# A nanobody against an Acidianus dehydrogenase

An aspartate on a target helix, flanked by a tyrosine and a second aspartate, marked the site studied here. The target was a dehydrogenase from Acidianus, possibly a single domain of it, and the binder was a nanobody (VHH).

Target sequence: MISVETELRYYIYDFFGDLFIYNYDENDYNLLLDKMEKLSQVKEFRELVNINDIQEIFKKIERKDYLIEFSTLFLSGNSNLIPIESKRLYSLQGEKVAIFKKNDIIRFYRSRKLALAMSFFQPEADHIASIMAFMSYLVSEENKKRRSGLDPFSIITDERNFFTSHVYNWIPEWAKEVIADKRSFIYKLVCQRLLNFLQVEKDYLGV

Starting nanobody: EVQLVESGGGLVQAGGSLRLSCVASGITVKDRYLAWYRQPPGNERDWVATIHKLLVSYADSVKGRFTVSRDNAKNTLYLQMNSLEPEDTATYYCWDDLTGIWGQGTLVTVSS

That aspartate, target D14, paired with K53 in the nanobody's CDR2, which also ran along the target loop from K113 to A117. Numbering is sequential along each chain, not by an antibody scheme, and edited positions are always the nanobody's. All structures and outcomes were computed predictions, and binding was never measured.

## Step 1: Positions 31, 52, 55 and 97

D to Q at position 31, H to W at 52, L to Y at 55 and D to E at 97 were together predicted to be harmful. The original aspartates had paired with target K35 and K144, the histidine with S136, and the leucine with a hydrophobic patch. The variant could not be placed reliably, leaving the cause unclear.

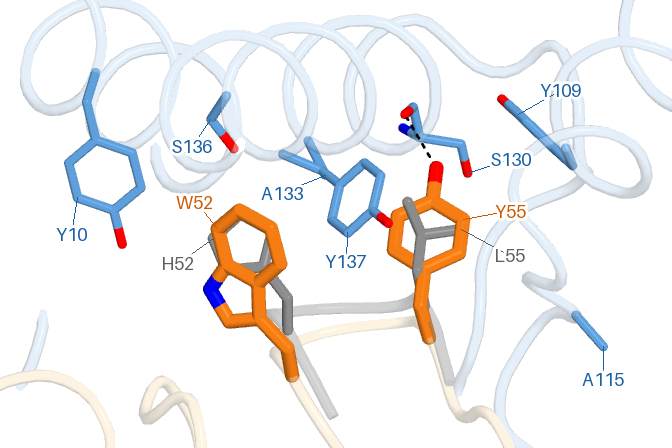
L to Y at 55 and H to W at 52 near target Y10, Y109 and Y137, with old side chains gray, new ones orange and target residues blue. Each close-up shows one of several predicted models, with close polar atoms joined by dashes; the text counts only contacts that most of the models share.

## Step 2: Positions 33, 54, 97 and 98

Y to F at position 33, L to E at 54, D to F at 97 and L to F at 98 underperformed in silico. No trustworthy pose emerged. Losing the groups that bonded to target S140, E141 and K144 may have mattered, as may putting a charge beside target I21 and P123.

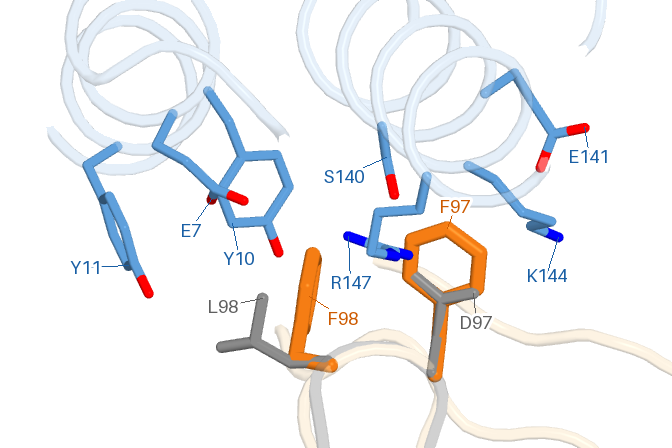
L to F at 98 and D to F at 97, laid onto the earlier pose, near target Y11, S140 and K144.

## Step 3: Positions 31, 53, 56 and 57

The prediction put D to I at position 31, K to H at 53, V to T at 56 and S to E at 57 behind the start. The new contacts were uncertain, but a mostly neutral histidine would probably not sustain the lysine's salt bridges to target D14 and D18.

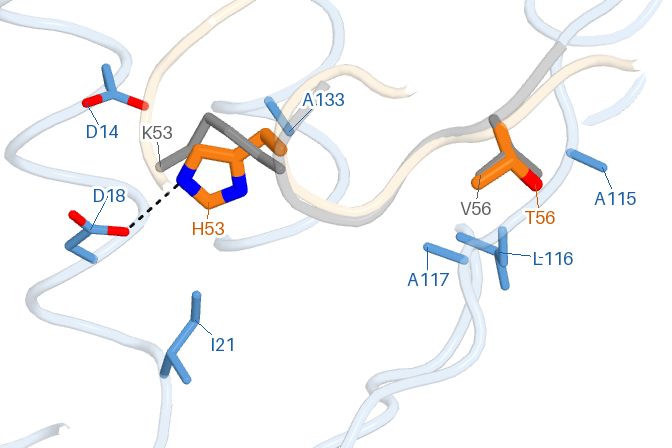
K to H at 53 and V to T at 56 near target D14, D18 and A115.

## Step 4: Position 56

V to Y at position 56 was predicted to be damaging. Valine had rested against target A115 and A117, its backbone hydrogen-bonded to that of A115. The variant lacked a dependable pose, perhaps because a ring crowded this close pairing.

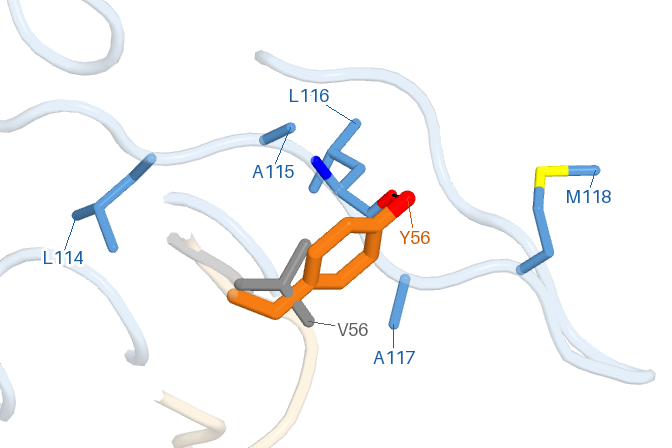
V to Y at 56 beside target A115, L116 and A117.

## Step 5: Position 57

With S to E at position 57, the nanobody was predicted to bind more weakly. Serine had hydrogen-bonded to the backbone of target K113. Glutamate is longer and cannot donate such a bond, a possible explanation, although its placement was unresolved.

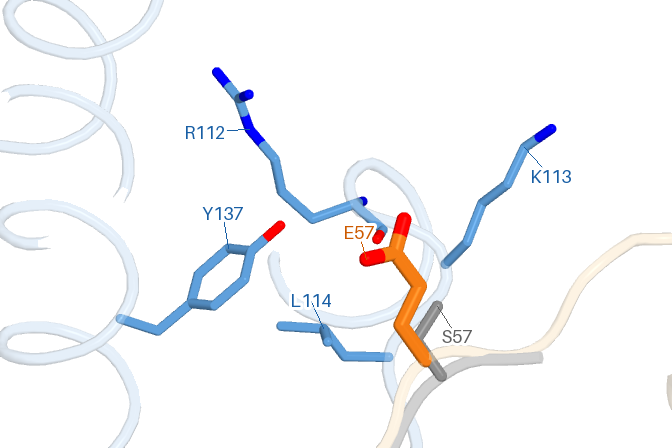
S to E at 57 beside target R112, K113 and L114.

## Step 6: Position 55

L to A at position 55 came out behind in the prediction. Leucine had nestled among target Y109, L114, A133 and F134. No firm pose was found, but a methyl group would likely leave this hydrophobic patch underfilled.

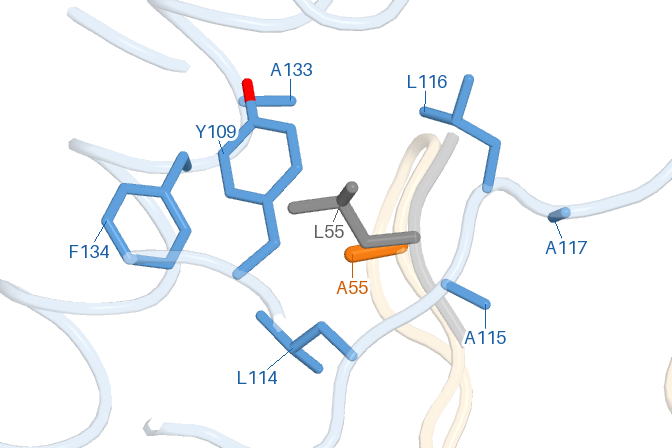
L to A at 55 among target Y109, L114, A133 and F134.

## Step 7: Positions 31, 51, 55 and 57

D to T at position 31, I to L at 51, L to T at 55 and S to G at 57 were predicted to be harmful. The pose was uncertain. The set removed side chains that had engaged target K35, K113 and the hydrophobic patch, whereas the isoleucine had only grazed A117.

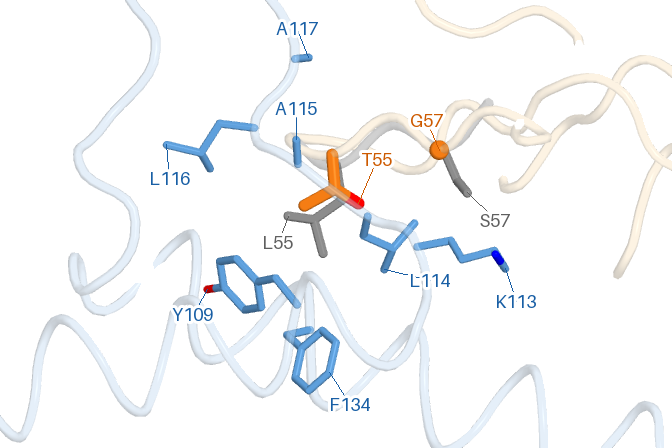
L to T at 55 and S to G at 57 near target Y109, K113 and F134.

## Step 8: Position 31

D to Y at position 31 underperformed in silico. Aspartate had formed a salt bridge with target K35 while lying near the like-charged D14 and D18. That attraction may have outweighed the repulsion, though tyrosine's contacts could not be established.

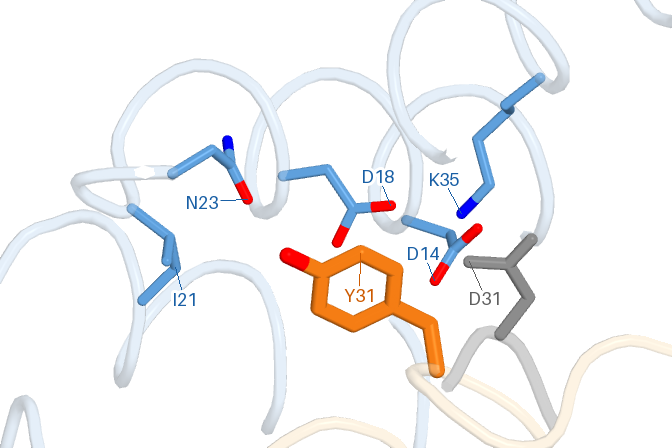
D to Y at 31, laid onto the earlier pose, near target D14, D18 and K35.

## Step 9: Position 56

Weaker binding was predicted for V to F at position 56. As with tyrosine, valine's fit against target A115 and A117 gave way to an unreliable pose, suggesting that the ring, rather than the hydroxyl, was the difficulty.

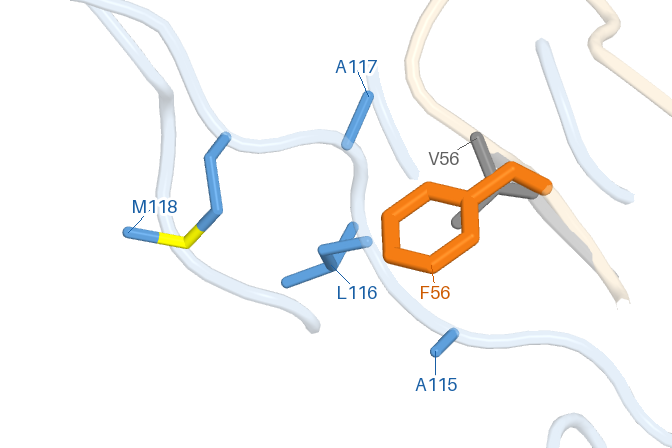
V to F at 56 beside target A115, A117 and M118.

## Step 10: Position 30

K to R at position 30 was predicted to be helpful. Arginine kept lysine's contacts with target N23, D28 and L31, adding a salt bridge to D18 and a hydrogen bond to the D28 backbone. Its broad guanidinium group can serve several acceptors at once, which plausibly suited this acidic corner. The variant replaced the start as the best design so far.

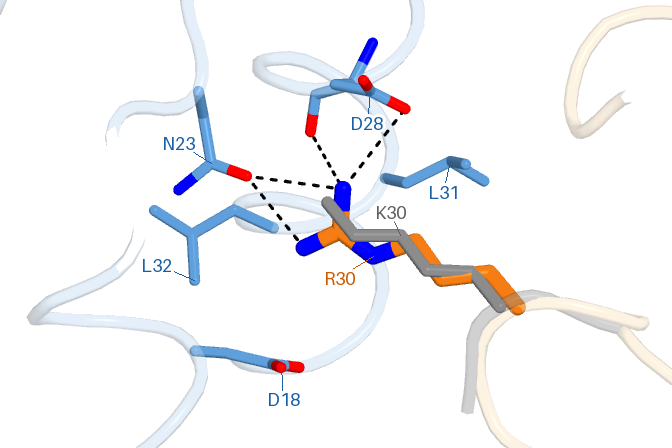
K to R at 30 among target D18, N23, D28 and L31.

## Step 11: Positions 33, 52, 54 and 98

Y to K at position 33, H to Y at 52, L to I at 54 and L to N at 98 came out far ahead in the prediction. Nanobody K33 stayed against target Y137, hydrogen-bonded to S140 and replaced a hydrogen bond to E141 with a salt bridge, despite the like charge of K144 nearby. Nanobody Y52 kept histidine's contacts with target Y10, S136 and Y137, while its longer side chain also met A133 and hydrogen-bonded to D14.

Nanobody I54 retained the backbone bond to target A117 and the packing against P123 and S130, exchanging A129 for L116 and Q122. Nanobody N98 hydrogen-bonded to target Y10, where leucine had merely brushed Y11. Elsewhere, nanobody D97 lost a salt bridge to target R147. No single edit could be credited, and all four joined R30 in the best design so far.

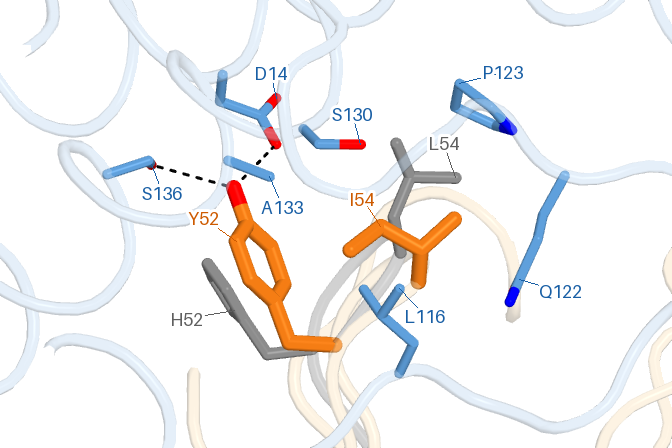
L to I at 54 and H to Y at 52 near target D14, L116, Q122 and S136.

## Step 12: Positions 30, 32, 52 and 98

R to K at position 30, R to Y at 32, Y to K at 52 and N to D at 98 were predicted to be severely damaging. Position 30 lost its salt bridge to target D28, and position 98 its bond to target Y10. Lysine at 52 engaged only target Y10, giving up D14, A133, S136 and Y137. Position 32 made no lasting contact either way. The stripped ring may have been costly, but it was not tested alone.

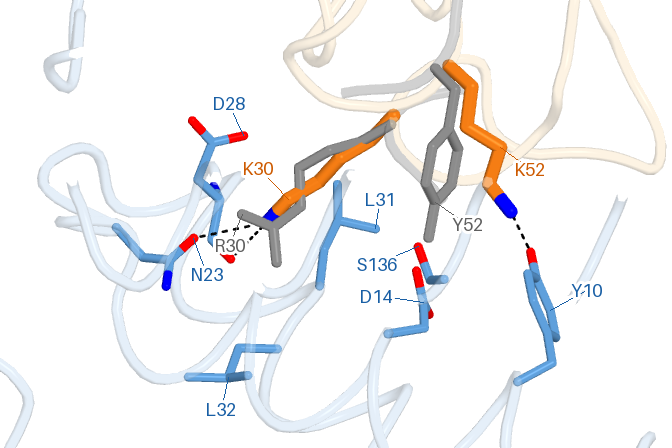
R to K at 30 and Y to K at 52 near target Y10, D14 and D28.

## Step 13: Position 32

R to W at position 32 underperformed the best design so far in silico. Neither side chain touched the target consistently, so the contacts did not explain the result.

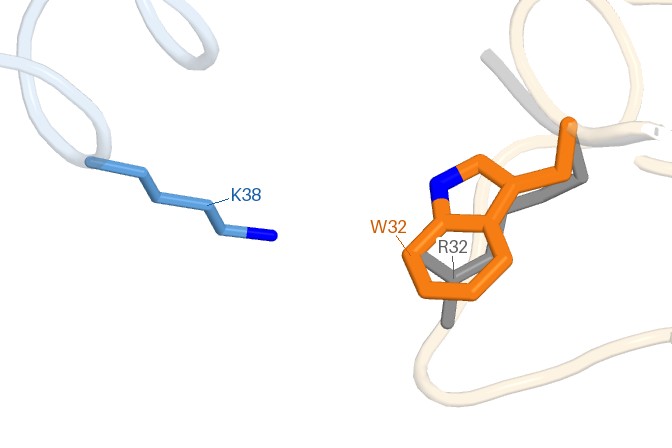
R to W at 32, shown with target K38.

## Step 14: Position 56

V to I at position 56 was predicted to be harmful. Isoleucine preserved the backbone bond to target A115 and the contact with A117, but no longer packed against A115. Since every larger residue tried here fell behind, valine's size seemed to suit the loop.

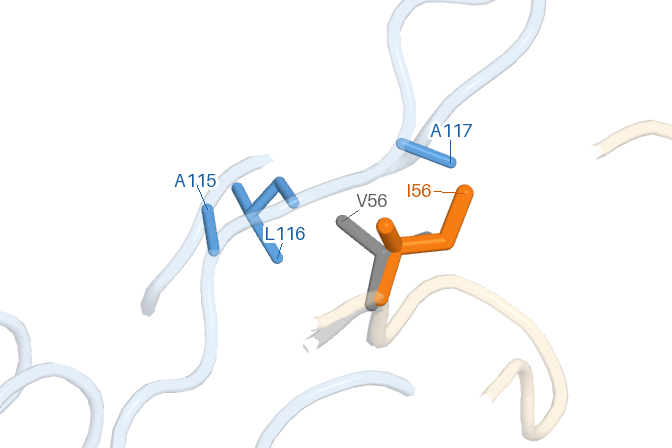
V to I at 56 beside target A115, L116 and A117.

## Step 15: Position 54

I to P at position 54 was predicted to be tolerated, leaving the design about level. Proline kept the backbone bond to target A117 and still lay against L116, P123 and S130, which may have sufficed. Its contact with Q122 lapsed, as did the packing of nanobody K53 and D97 against target D14 and K144. The edit was not carried forward.

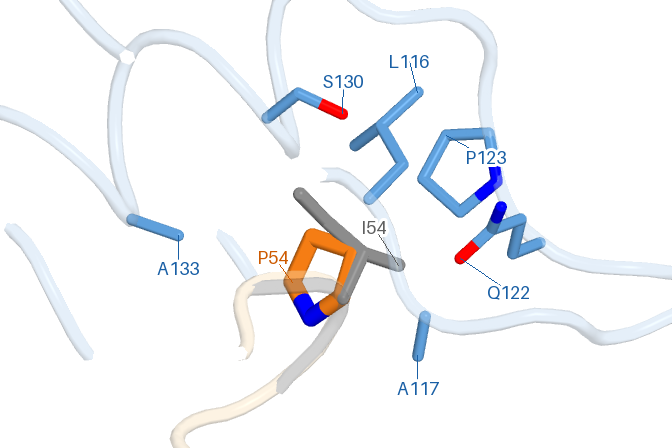
I to P at 54 among target L116, A117, P123 and S130.

## Step 16: Positions 30, 33, 52 and 54

Combining R to K at position 30, K to L at 33, Y to H at 52 and I to P at 54 gave weaker predicted binding. Salt bridges to target D28 and E141 disappeared, along with tyrosine's bond to D14, although histidine reached the A133 backbone. Proline alone had appeared harmless, so these polar losses were the likelier cause.

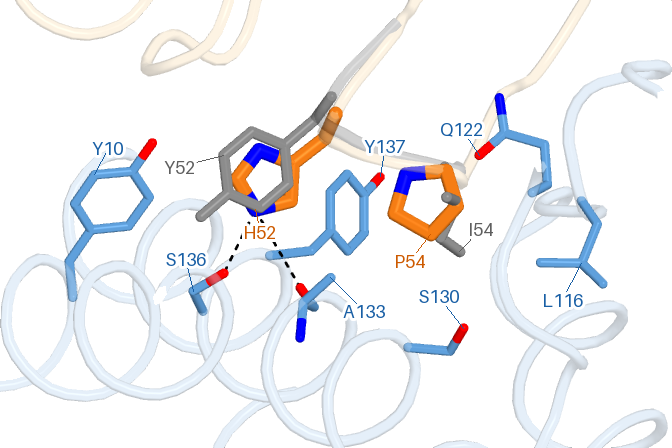
I to P at 54 and Y to H at 52 near target Y10, L116 and S136.

## Step 17: Position 98

N to F at position 98 was predicted to be harmless but no better. The hydrogen bond to target Y10 gave way to glancing contact with E7, Y11 and R147, suggesting that the bond contributed little. Asparagine stayed.

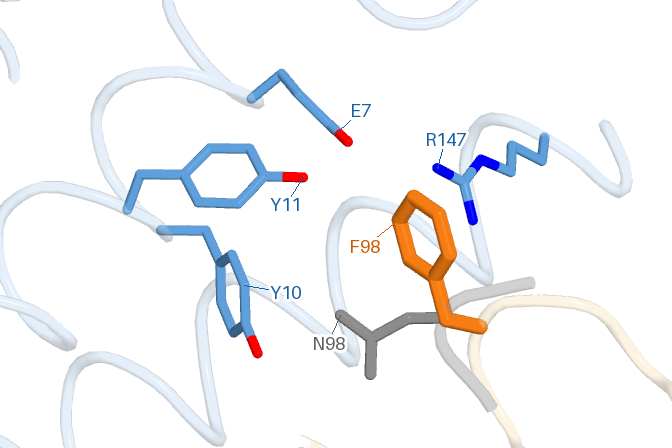
N to F at 98 near target E7, Y10, Y11 and R147.

## Step 18: Position 30

R to I at position 30 came out behind in the prediction. Isoleucine scarcely reached target L31 and offered no polar group for N23 or D28, while nanobody D31 now lay near the like-charged target D14. This corner appeared to need a long, positive side chain.

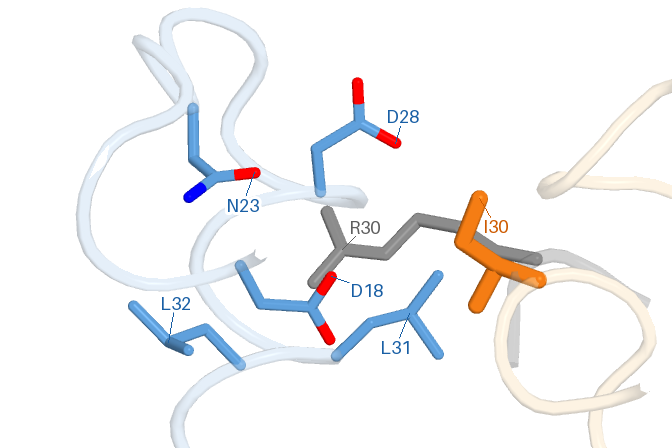
R to I at 30 near target N23, D28 and L31.

## The overall best design

The design from step 11 was the best overall, far ahead of the start and with a confidently predicted interface. It carried K to R at position 30, Y to K at 33, H to Y at 52, L to I at 54 and L to N at 98.

Final nanobody: EVQLVESGGGLVQAGGSLRLSCVASGITVRDRKLAWYRQPPGNERDWVATIYKILVSYADSVKGRFTVSRDNAKNTLYLQMNSLEPEDTATYYCWDDNTGIWGQGTLVTVSS

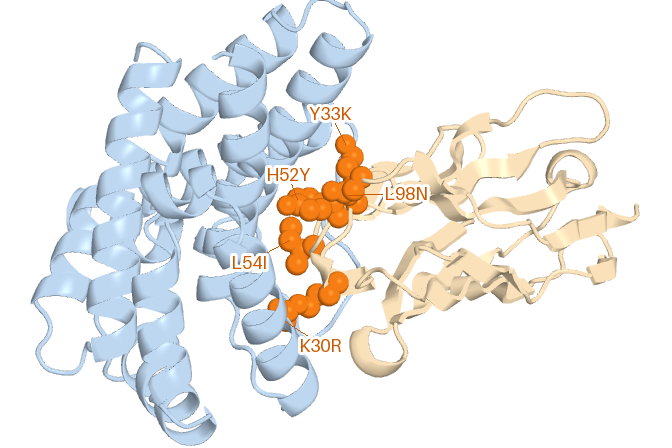
The whole final complex, with the target pale blue, the nanobody pale orange and side chains that differ from the start as orange spheres.

## What this target wanted from a binder

The predictions favored an interface centered on CDR2, with leucine at 55 in the hydrophobic patch, valine at 56 along the target loop and serine at 57 bonding to its backbone. Tyrosine at 52 and lysine at 53 both engaged target D14, though neither position was edited alone.

Around that core, they favored complementary charges: arginine at 30 for target D28 and aspartate at 31 for target K35. Lysine at 33 for target E141 and aspartate at 97 for target K144 fitted the pattern, on evidence from combined edits only. Position 54 accepted isoleucine or proline, and position 98 asparagine or phenylalanine.

The edits to avoid, by these predictions, were shrinking 55, enlarging 56, placing glutamate at 57 or tryptophan at 32, and trading the charges at 30 or 31 for hydrophobic or aromatic side chains.